# Designing a minibinder against a RelE/ParE family toxin

The target is a type II toxin-antitoxin system RelE/ParE family toxin from Bacteroidota.

Target sequence: MNPKYTVIWERNALVEFKSILTYLHTQSSNASRIVKLKMLDRVELLKSNPRLAEADKLKSHPNTNFHAFVVFSYRLTYQIVEKEKLIRILRIRHTSKEPLNY

Starting binder: METEREENAKAYELLMEAIRLLRAKGFSPEQIGEAVDFVFEKADRAGPEGFEEALEELLRAASSDDFDLEEFFAR

Modelled complex:
């Protein structure tokens, strides 16, 4: 049995995700739905493939526990907490915005 | 409350199960997206507990042999 990780959405990530989806909905309800589903599918893949994305190289001091992937124009950053088998969804931001410190 | 993280994790699991079920029934990505949007919109009025309830309603309806997505939206 392959161990599965539990996904935890941190408050900042939830707020940012909702804000992005709300903005996209004002532009195109279809675009909002497509981004929503693709992002959720990518997060689901992390449960069995937590290191599918490379380490977040946009940080000043890359850490192998912090990873990022891009869906369309949005970057999702997450942390792997190996001892607890957790994946913490930390931030979701448009790729044109400056990287943040965690 | 620290239970917010647990509730968010449960809601995420229910959402992904609903999506898997709708895909297994052959619905298109657009139809599945509409169903998810409907649940998100109901949750905006009711908060995190309402989100979980809306997800459970979708799962229950989608488990029915005679599930009709347009009828679900009419609820």
């Amino acid at each position: 049995m392959n161990p599965k990780y539990t996904v935890i959405w941190e408050r900042n990530a939830l707020v940012e995700f909702k804000s992005i989806l709300t903005y996209l909905h004002t532009q195109s309800s279809n675009a909002s739905r497509i981004v929503k589903l693709k992002m959720l599918d990518r997060v689901e893949l992390l449960k069995s493939n937590p290191r599918l994305a490379e380490a977040d190289k946009l940080k000043s001091h890359p850490n192998t526990n912090f990873h990022a992937f891009v869906v369309f124009s949005y970057r999702l950053t997450y942390q792997i907490v190996e001892k607890e088998k957790l994946i913490r969804i930390l931030r979701i931001r448009h790729t044109s915005k400056e990287p943040l410190n965690y | 409350m620290e239970t917010e993280r647990e509730e968010n994790a449960k809601a995420y699991e229910l959402l992904m199960e609903a999506i898997r079920l709708l895909r297994a029934k052959g619905f298109s990505p657009e139809q599945i997206g509409e169903a998810v949007d409907f649940v998100f919109e109901k949750a905006d009025r009711a908060g995190p507990e309402g989100f979980e309830e809306a997800l459970e309603e979708l799962l229950r309806a989608a488990s029915s042999d005679d599930f009709d997505l347009e009828e679900f939206f009419a609820r």

Nothing here is tested at the bench: every structure and every effect on binding is a model's prediction.

## 1. P29W and D37Q

Both replacements sit in the binder's second helix, where P29 grazes target L37 and D37 forms salt bridges with target R33 and K36. Do they help, hurt or leave predicted binding unchanged?

Prediction: They hurt badly.

The model finds no convincing arrangement for the complex. Glutamine gives up the charge that suits this basic patch, and tryptophan adds considerable bulk, so either could be responsible. The starting design remains the baseline.

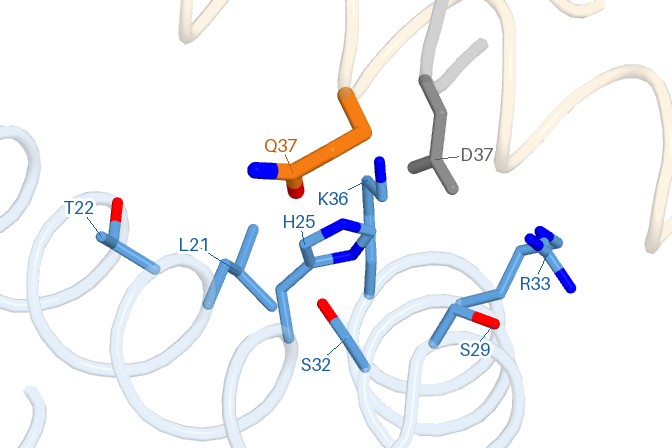
D37Q near target H25, R33 and K36, with the old side chain gray, the new one orange and target residues blue. The close-ups each come from a single predicted structure, whose polar contacts are dashed; the text goes by what most predictions agree on, which may be fewer bonds.

## 2. P29E and I32V

Binder P29 brushes target L37, while I32, a turn further along helix 2, rests against it. Is this variant a stronger or weaker binder than the baseline?

Prediction: Stronger.

The smaller V32 still reaches target L37, and E29 lands near the like-charged target D41. Binder Y12 loses a hydrogen bond to the target L40 backbone, and binder E34 stops packing against target R33. These contacts don't explain the gain, but both replacements enter the baseline.

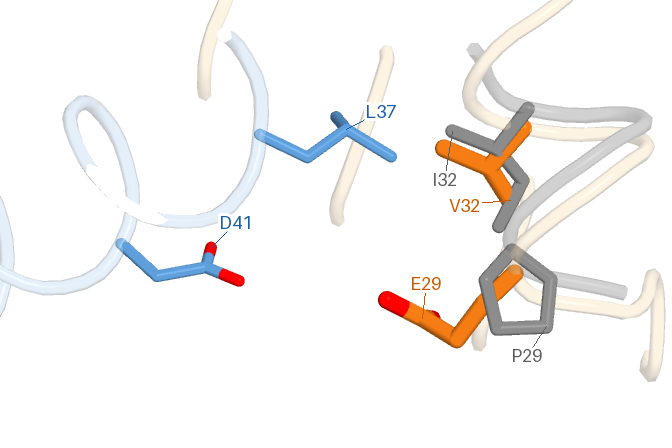
I32V and P29E beside target L37 and D41.

## 3. E13Y and M16V

In helix 1, binder E13 pairs with target K47 near the acidic E44, and M16 lies against target L40 and E44. Is replacing both an upgrade for binding?

Prediction: No, it's a large downgrade.

No reliable binding mode emerges. Tyrosine cannot form the salt bridge, and short, branched valine may lack methionine's reach. Both are dropped.

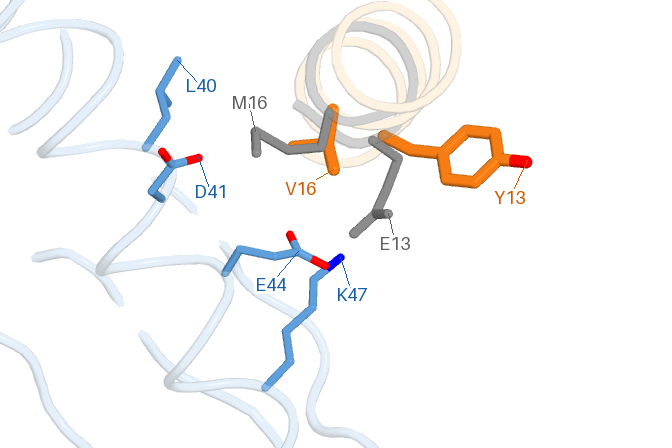
M16V and E13Y with target L40, D41, E44 and K47.

## 4. D37E

Binder D37 bridges target R33 and K36 from helix 2. Glutamate keeps the charge and adds a carbon. Is that helpful, harmful or neutral?

Prediction: Harmful.

E37 holds on to target R33 and hydrogen-bonds to H25, but lets go of K36. Binder D44 also loses its salt bridge to target K18, and new packing by binder I19 and E34 apparently cannot compensate. Length seems to matter as well as charge, so D37 stays.

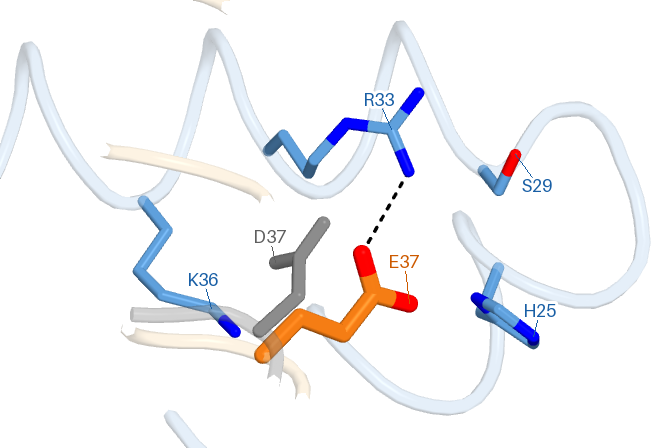
D37E among target H25, S29, R33 and K36.

## 5. F40W and F51E

Binder F40, in helix 2, leans on target L21 and K36. F51, in helix 3, has no lasting target contact. Does this pair make binding stronger or weaker?

Prediction: Neither, it's about on par with the baseline.

W40 keeps its neighbors and extends to target F17, while E51 stays out of the interface. There seems to be room for a larger ring, but the pair is not kept.

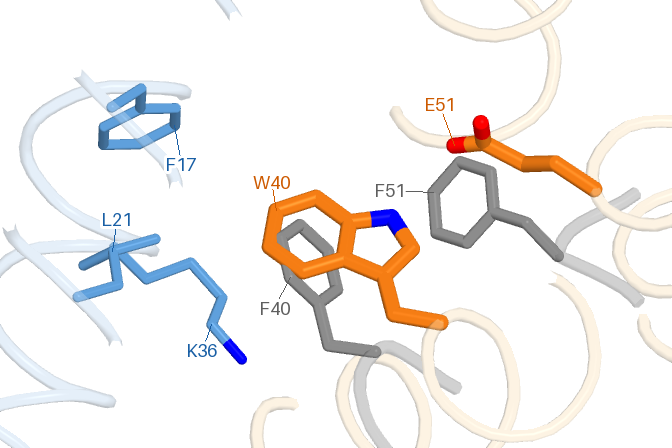
F40W and F51E, shown with target F17, L21 and K36.

## 6. Y12H and A43G

Binder Y12, in helix 1, nestles against target V7, W9, L40 and V43 and hydrogen-bonds to E44. Binder A43, in helix 2, makes no consistent contact. Is this design an upgrade?

Prediction: No, it's a sideways move.

H12 loses target L40 but hydrogen-bonds to W9 as well as E44, perhaps trading packing for polar contact. G43 doesn't engage the target either. The baseline stands.

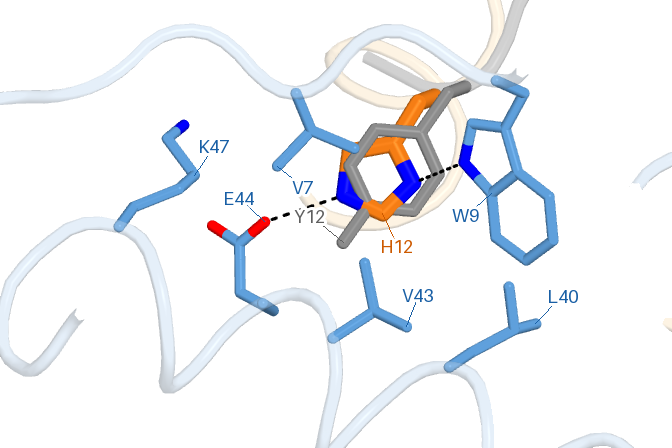
Y12H with target V7, W9, L40, V43 and E44.

## 7. V39A

Binder V39 sits in helix 2 without a steady hold on the target. How does trimming it to alanine rate?

Prediction: It helps.

A39 makes no steady contact either, so the interface offers no explanation. Alanine favors helices more than valine does and may help the binder hold its shape. V39A joins the baseline.

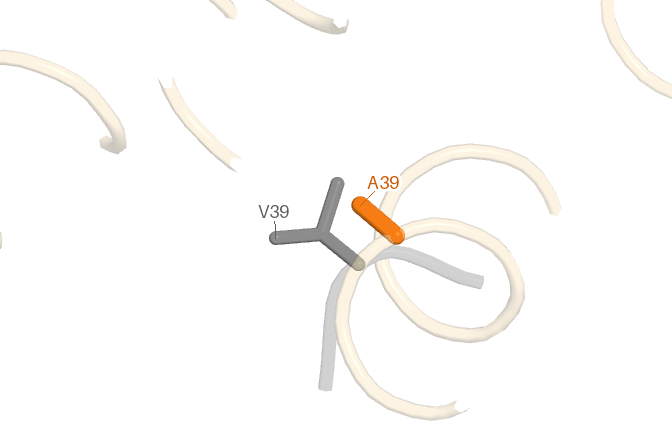
V39A, with no target residue close enough to draw.

## 8. Y12H

This time histidine is the only replacement for binder Y12, which covers target V7, W9, L40 and V43 and bonds to E44. Is binding stronger or weaker?

Prediction: Neither, it roughly matches the baseline.

The smaller ring packs only against target V7 and W9, with hydrogen bonds to W9 and E44. The added bond may again offset lost hydrophobic contact. Y12 is retained.

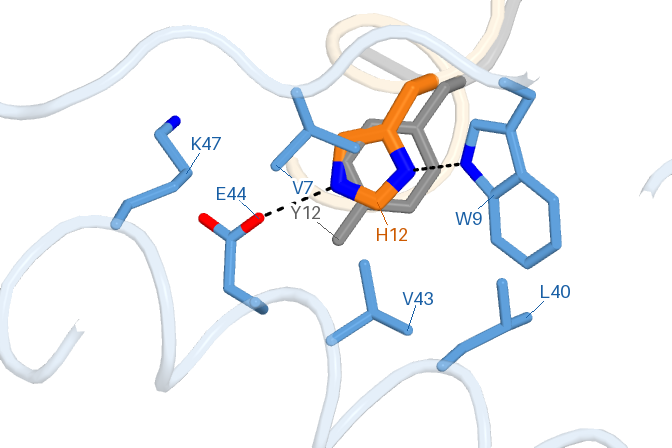
Y12H beside target V7, W9, L40, V43 and E44.

## 9. E29Q and E34R

Along helix 2, binder E29 lies near target D41 and E34 rests against target R33. Is replacing these acids an upgrade?

Prediction: No, it's a downgrade.

Q29 removes the like-charge pairing and skims target L37, and binder R20 gains a salt bridge to target E44. However, R34 puts a positive charge against target R33. That repulsion is a plausible cause, though it isn't tested alone. Neither replacement is kept.

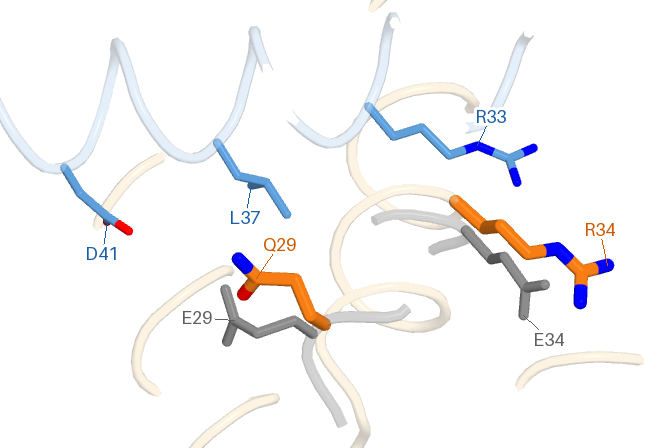
E29Q and E34R near target R33, L37 and D41.

## 10. Y12W and G33S

Binder Y12 fills the patch around target W9 and bonds to E44. G33, in helix 2, only grazes target R33 and L37. Do these larger residues help, hurt or make no difference?

Prediction: They make little difference.

W12 preserves the hydrophobic packing without the E44 hydrogen bonds, while S33 packs against target R33 and bonds to K36. Binder R5 switches from target E10 to E84, and binder E4 releases target R11. Gains and losses may cancel, and the baseline is unchanged.

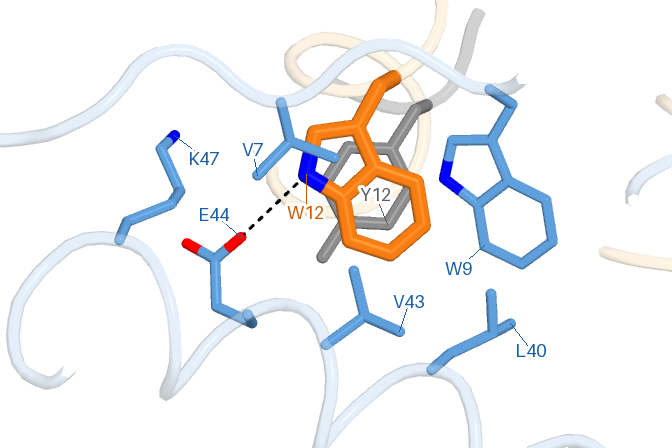
Y12W against target V7, W9, L40, V43 and E44.

## 11. M16W and E29D

Binder M16 contacts target L40 and E44 from helix 1, and E29 sits near target D41 in helix 2. Is this variant stronger or weaker?

Prediction: Much weaker.

The model cannot place the binder with confidence. A rigid tryptophan may not fit where flexible methionine does, though the shorter acid at 29 could also contribute. Both are discarded.

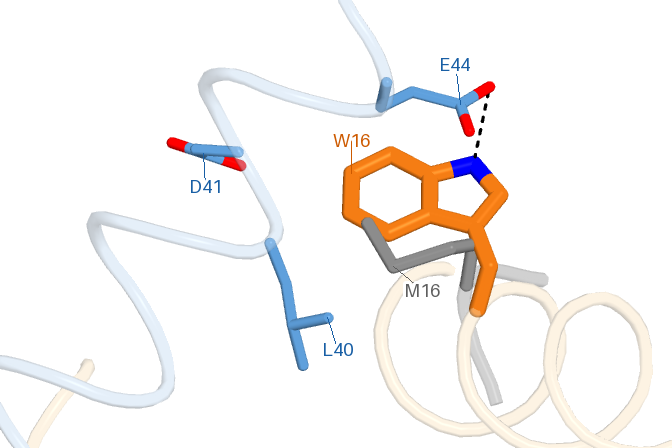
M16W next to target L40, D41 and E44.

## 12. E13N

Binder E13, in helix 1, is attracted to target K47 but also lies near target E44. Is an uncharged asparagine an upgrade?

Prediction: No, it's a lateral move.

N13 hydrogen-bonds to target K47, and binder Y12 regains its bond to the target L40 backbone. Shedding both attraction and repulsion may even out, suggesting this salt bridge is dispensable. The baseline keeps E13.

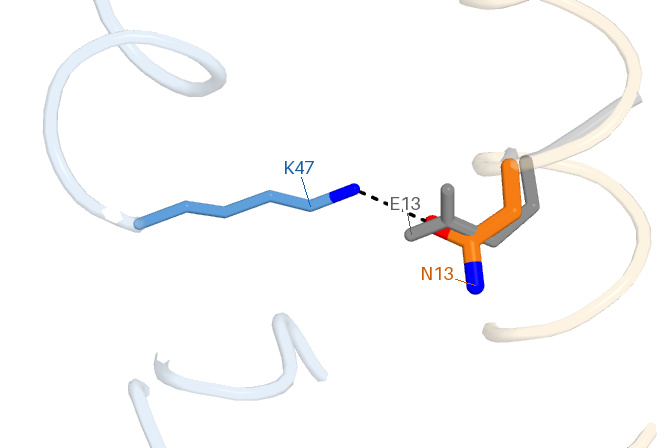
E13N beside target K47.

## 13. Y12W and E13S

These neighbors in helix 1 have different partners: Y12 covers the patch around target W9 and bonds to E44, while E13 pairs with target K47. Does replacing both help, hurt or do neither?

Prediction: It hurts.

W12 keeps the packing and a bond to target E44, but S13 hardly reaches K47. Binder E4 and R5 shift as in design 10, and binder N8 moves from target L14 to I8. Tryptophan is tolerated in design 10, which makes serine a suspect, although G33S is absent here. Neither replacement carries forward.

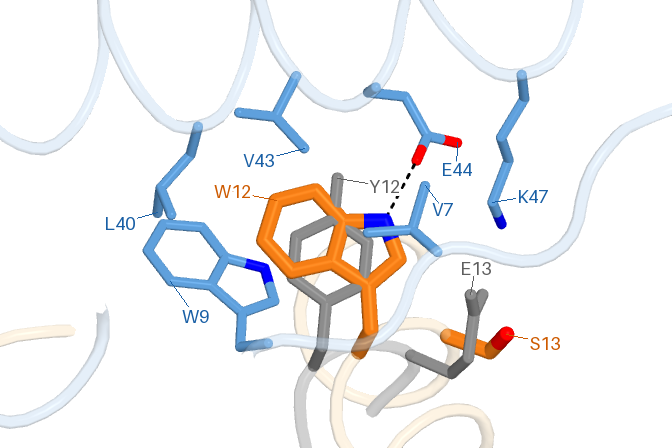
Y12W and E13S with target W9, L40, V43, E44 and K47.

## 14. R5E and A43G

Early in helix 1, binder R5 packs against target I8 and pairs with E10, close to the positive R88. Binder A43, in helix 2, has no regular partner. Is this variant stronger or weaker?

Prediction: Stronger.

E5 keeps the packing and reverses the charge relationships, bridging to target R88 while sitting near E10. G43 makes no lasting contact. Target R88 may be the better partner, though neither replacement is tested alone. Both enter the baseline.

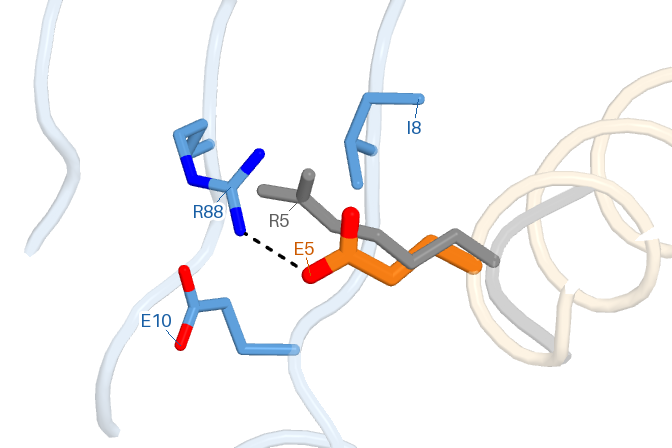
R5E among target I8, E10 and R88.

## 15. E5Y and M16S

In helix 1, binder E5 touches target I8 and pairs with R88, while M16 lies across target L40 and E44. Is this an upgrade?

Prediction: No, it's a steep downgrade.

The complex has no dependable modelled structure. Tyrosine removes the charge facing target R88, and serine is probably too small and polar to cover L40. The baseline holds.

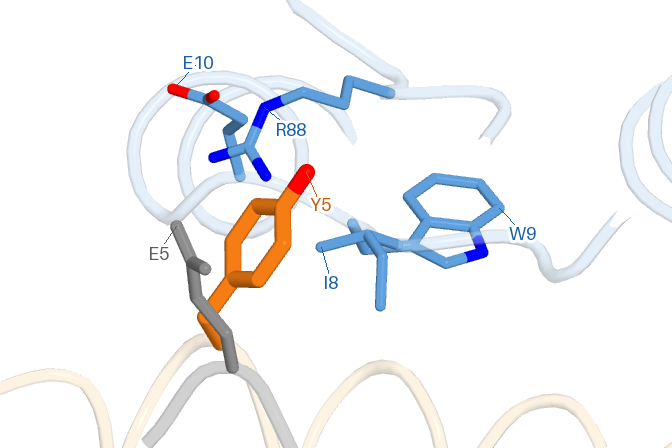
E5Y near target I8, W9, E10 and R88, with the variant laid onto the earlier design's pose.

## 16. Y12H and K42A

Binder Y12 still spans target V7, W9, L40 and V43 and bonds to E44. Binder K42, in helix 2, has no stable target contact. Is this pair helpful, harmful or neutral?

Prediction: Harmful.

H12 makes the same contacts as in design 8, and A42 stays off the target. Binder R20 gains a bridge to target E44, and binder V36 packs against target K36. The contacts don't explain the decline, which could reflect K42A or the changed baseline. Both replacements are dropped.

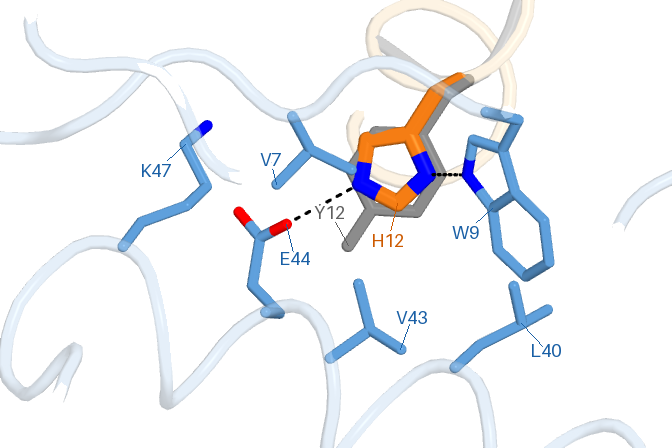
Y12H shown with target V7, W9, L40, V43 and E44.

## What this target wants

Design 14 is the overall best, carrying R5E, P29E, I32V, V39A and A43G. It is predicted to bind far better than the start, with a confidently modelled interface.

Final binder: METEEEENAKAYELLMEAIRLLRAKGFSEEQVGEAVDFAFEKGDRAGPEGFEEALEELLRAASSDDFDLEEFFAR

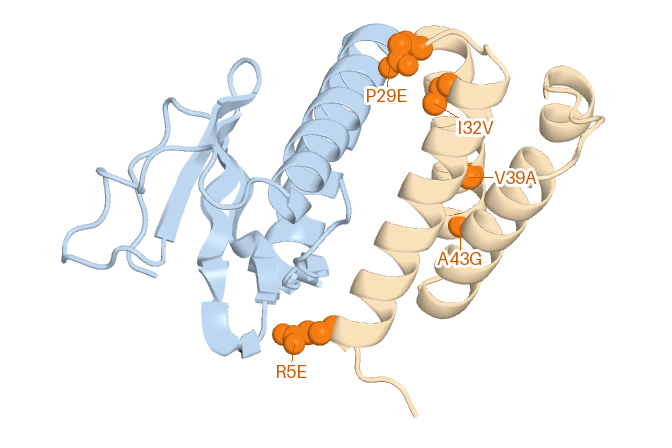
The whole final complex, with the target pale blue, the binder pale orange and side chains that differ from the start as orange spheres.

The predictions favor a hydrophobic center on binder helix 1, with Y12, L15 and M16 gathered on target L40. Position 12 accepts other rings in some designs, but none beats tyrosine. Methionine looks safest at 16: every design that replaces it fares far worse, though always with a second replacement. On helix 2, V32 covers target L37, position 40 suits an aromatic ring against target K36, and alanine beats valine at the noncontacting position 39.

Around that center, the predictions favor acids facing the target's basic residues: binder E4 with R11, E5 with R88, D37 with R33 and K36, and D44 with K18. Binder R23 supplies the opposite pairing with target D41, and position 13 takes glutamate or asparagine to reach target K47. The modelled results argue against lengthening D37 and, less directly, against neutralizing it, shrinking position 13 to serine or placing a positive charge beside target R33.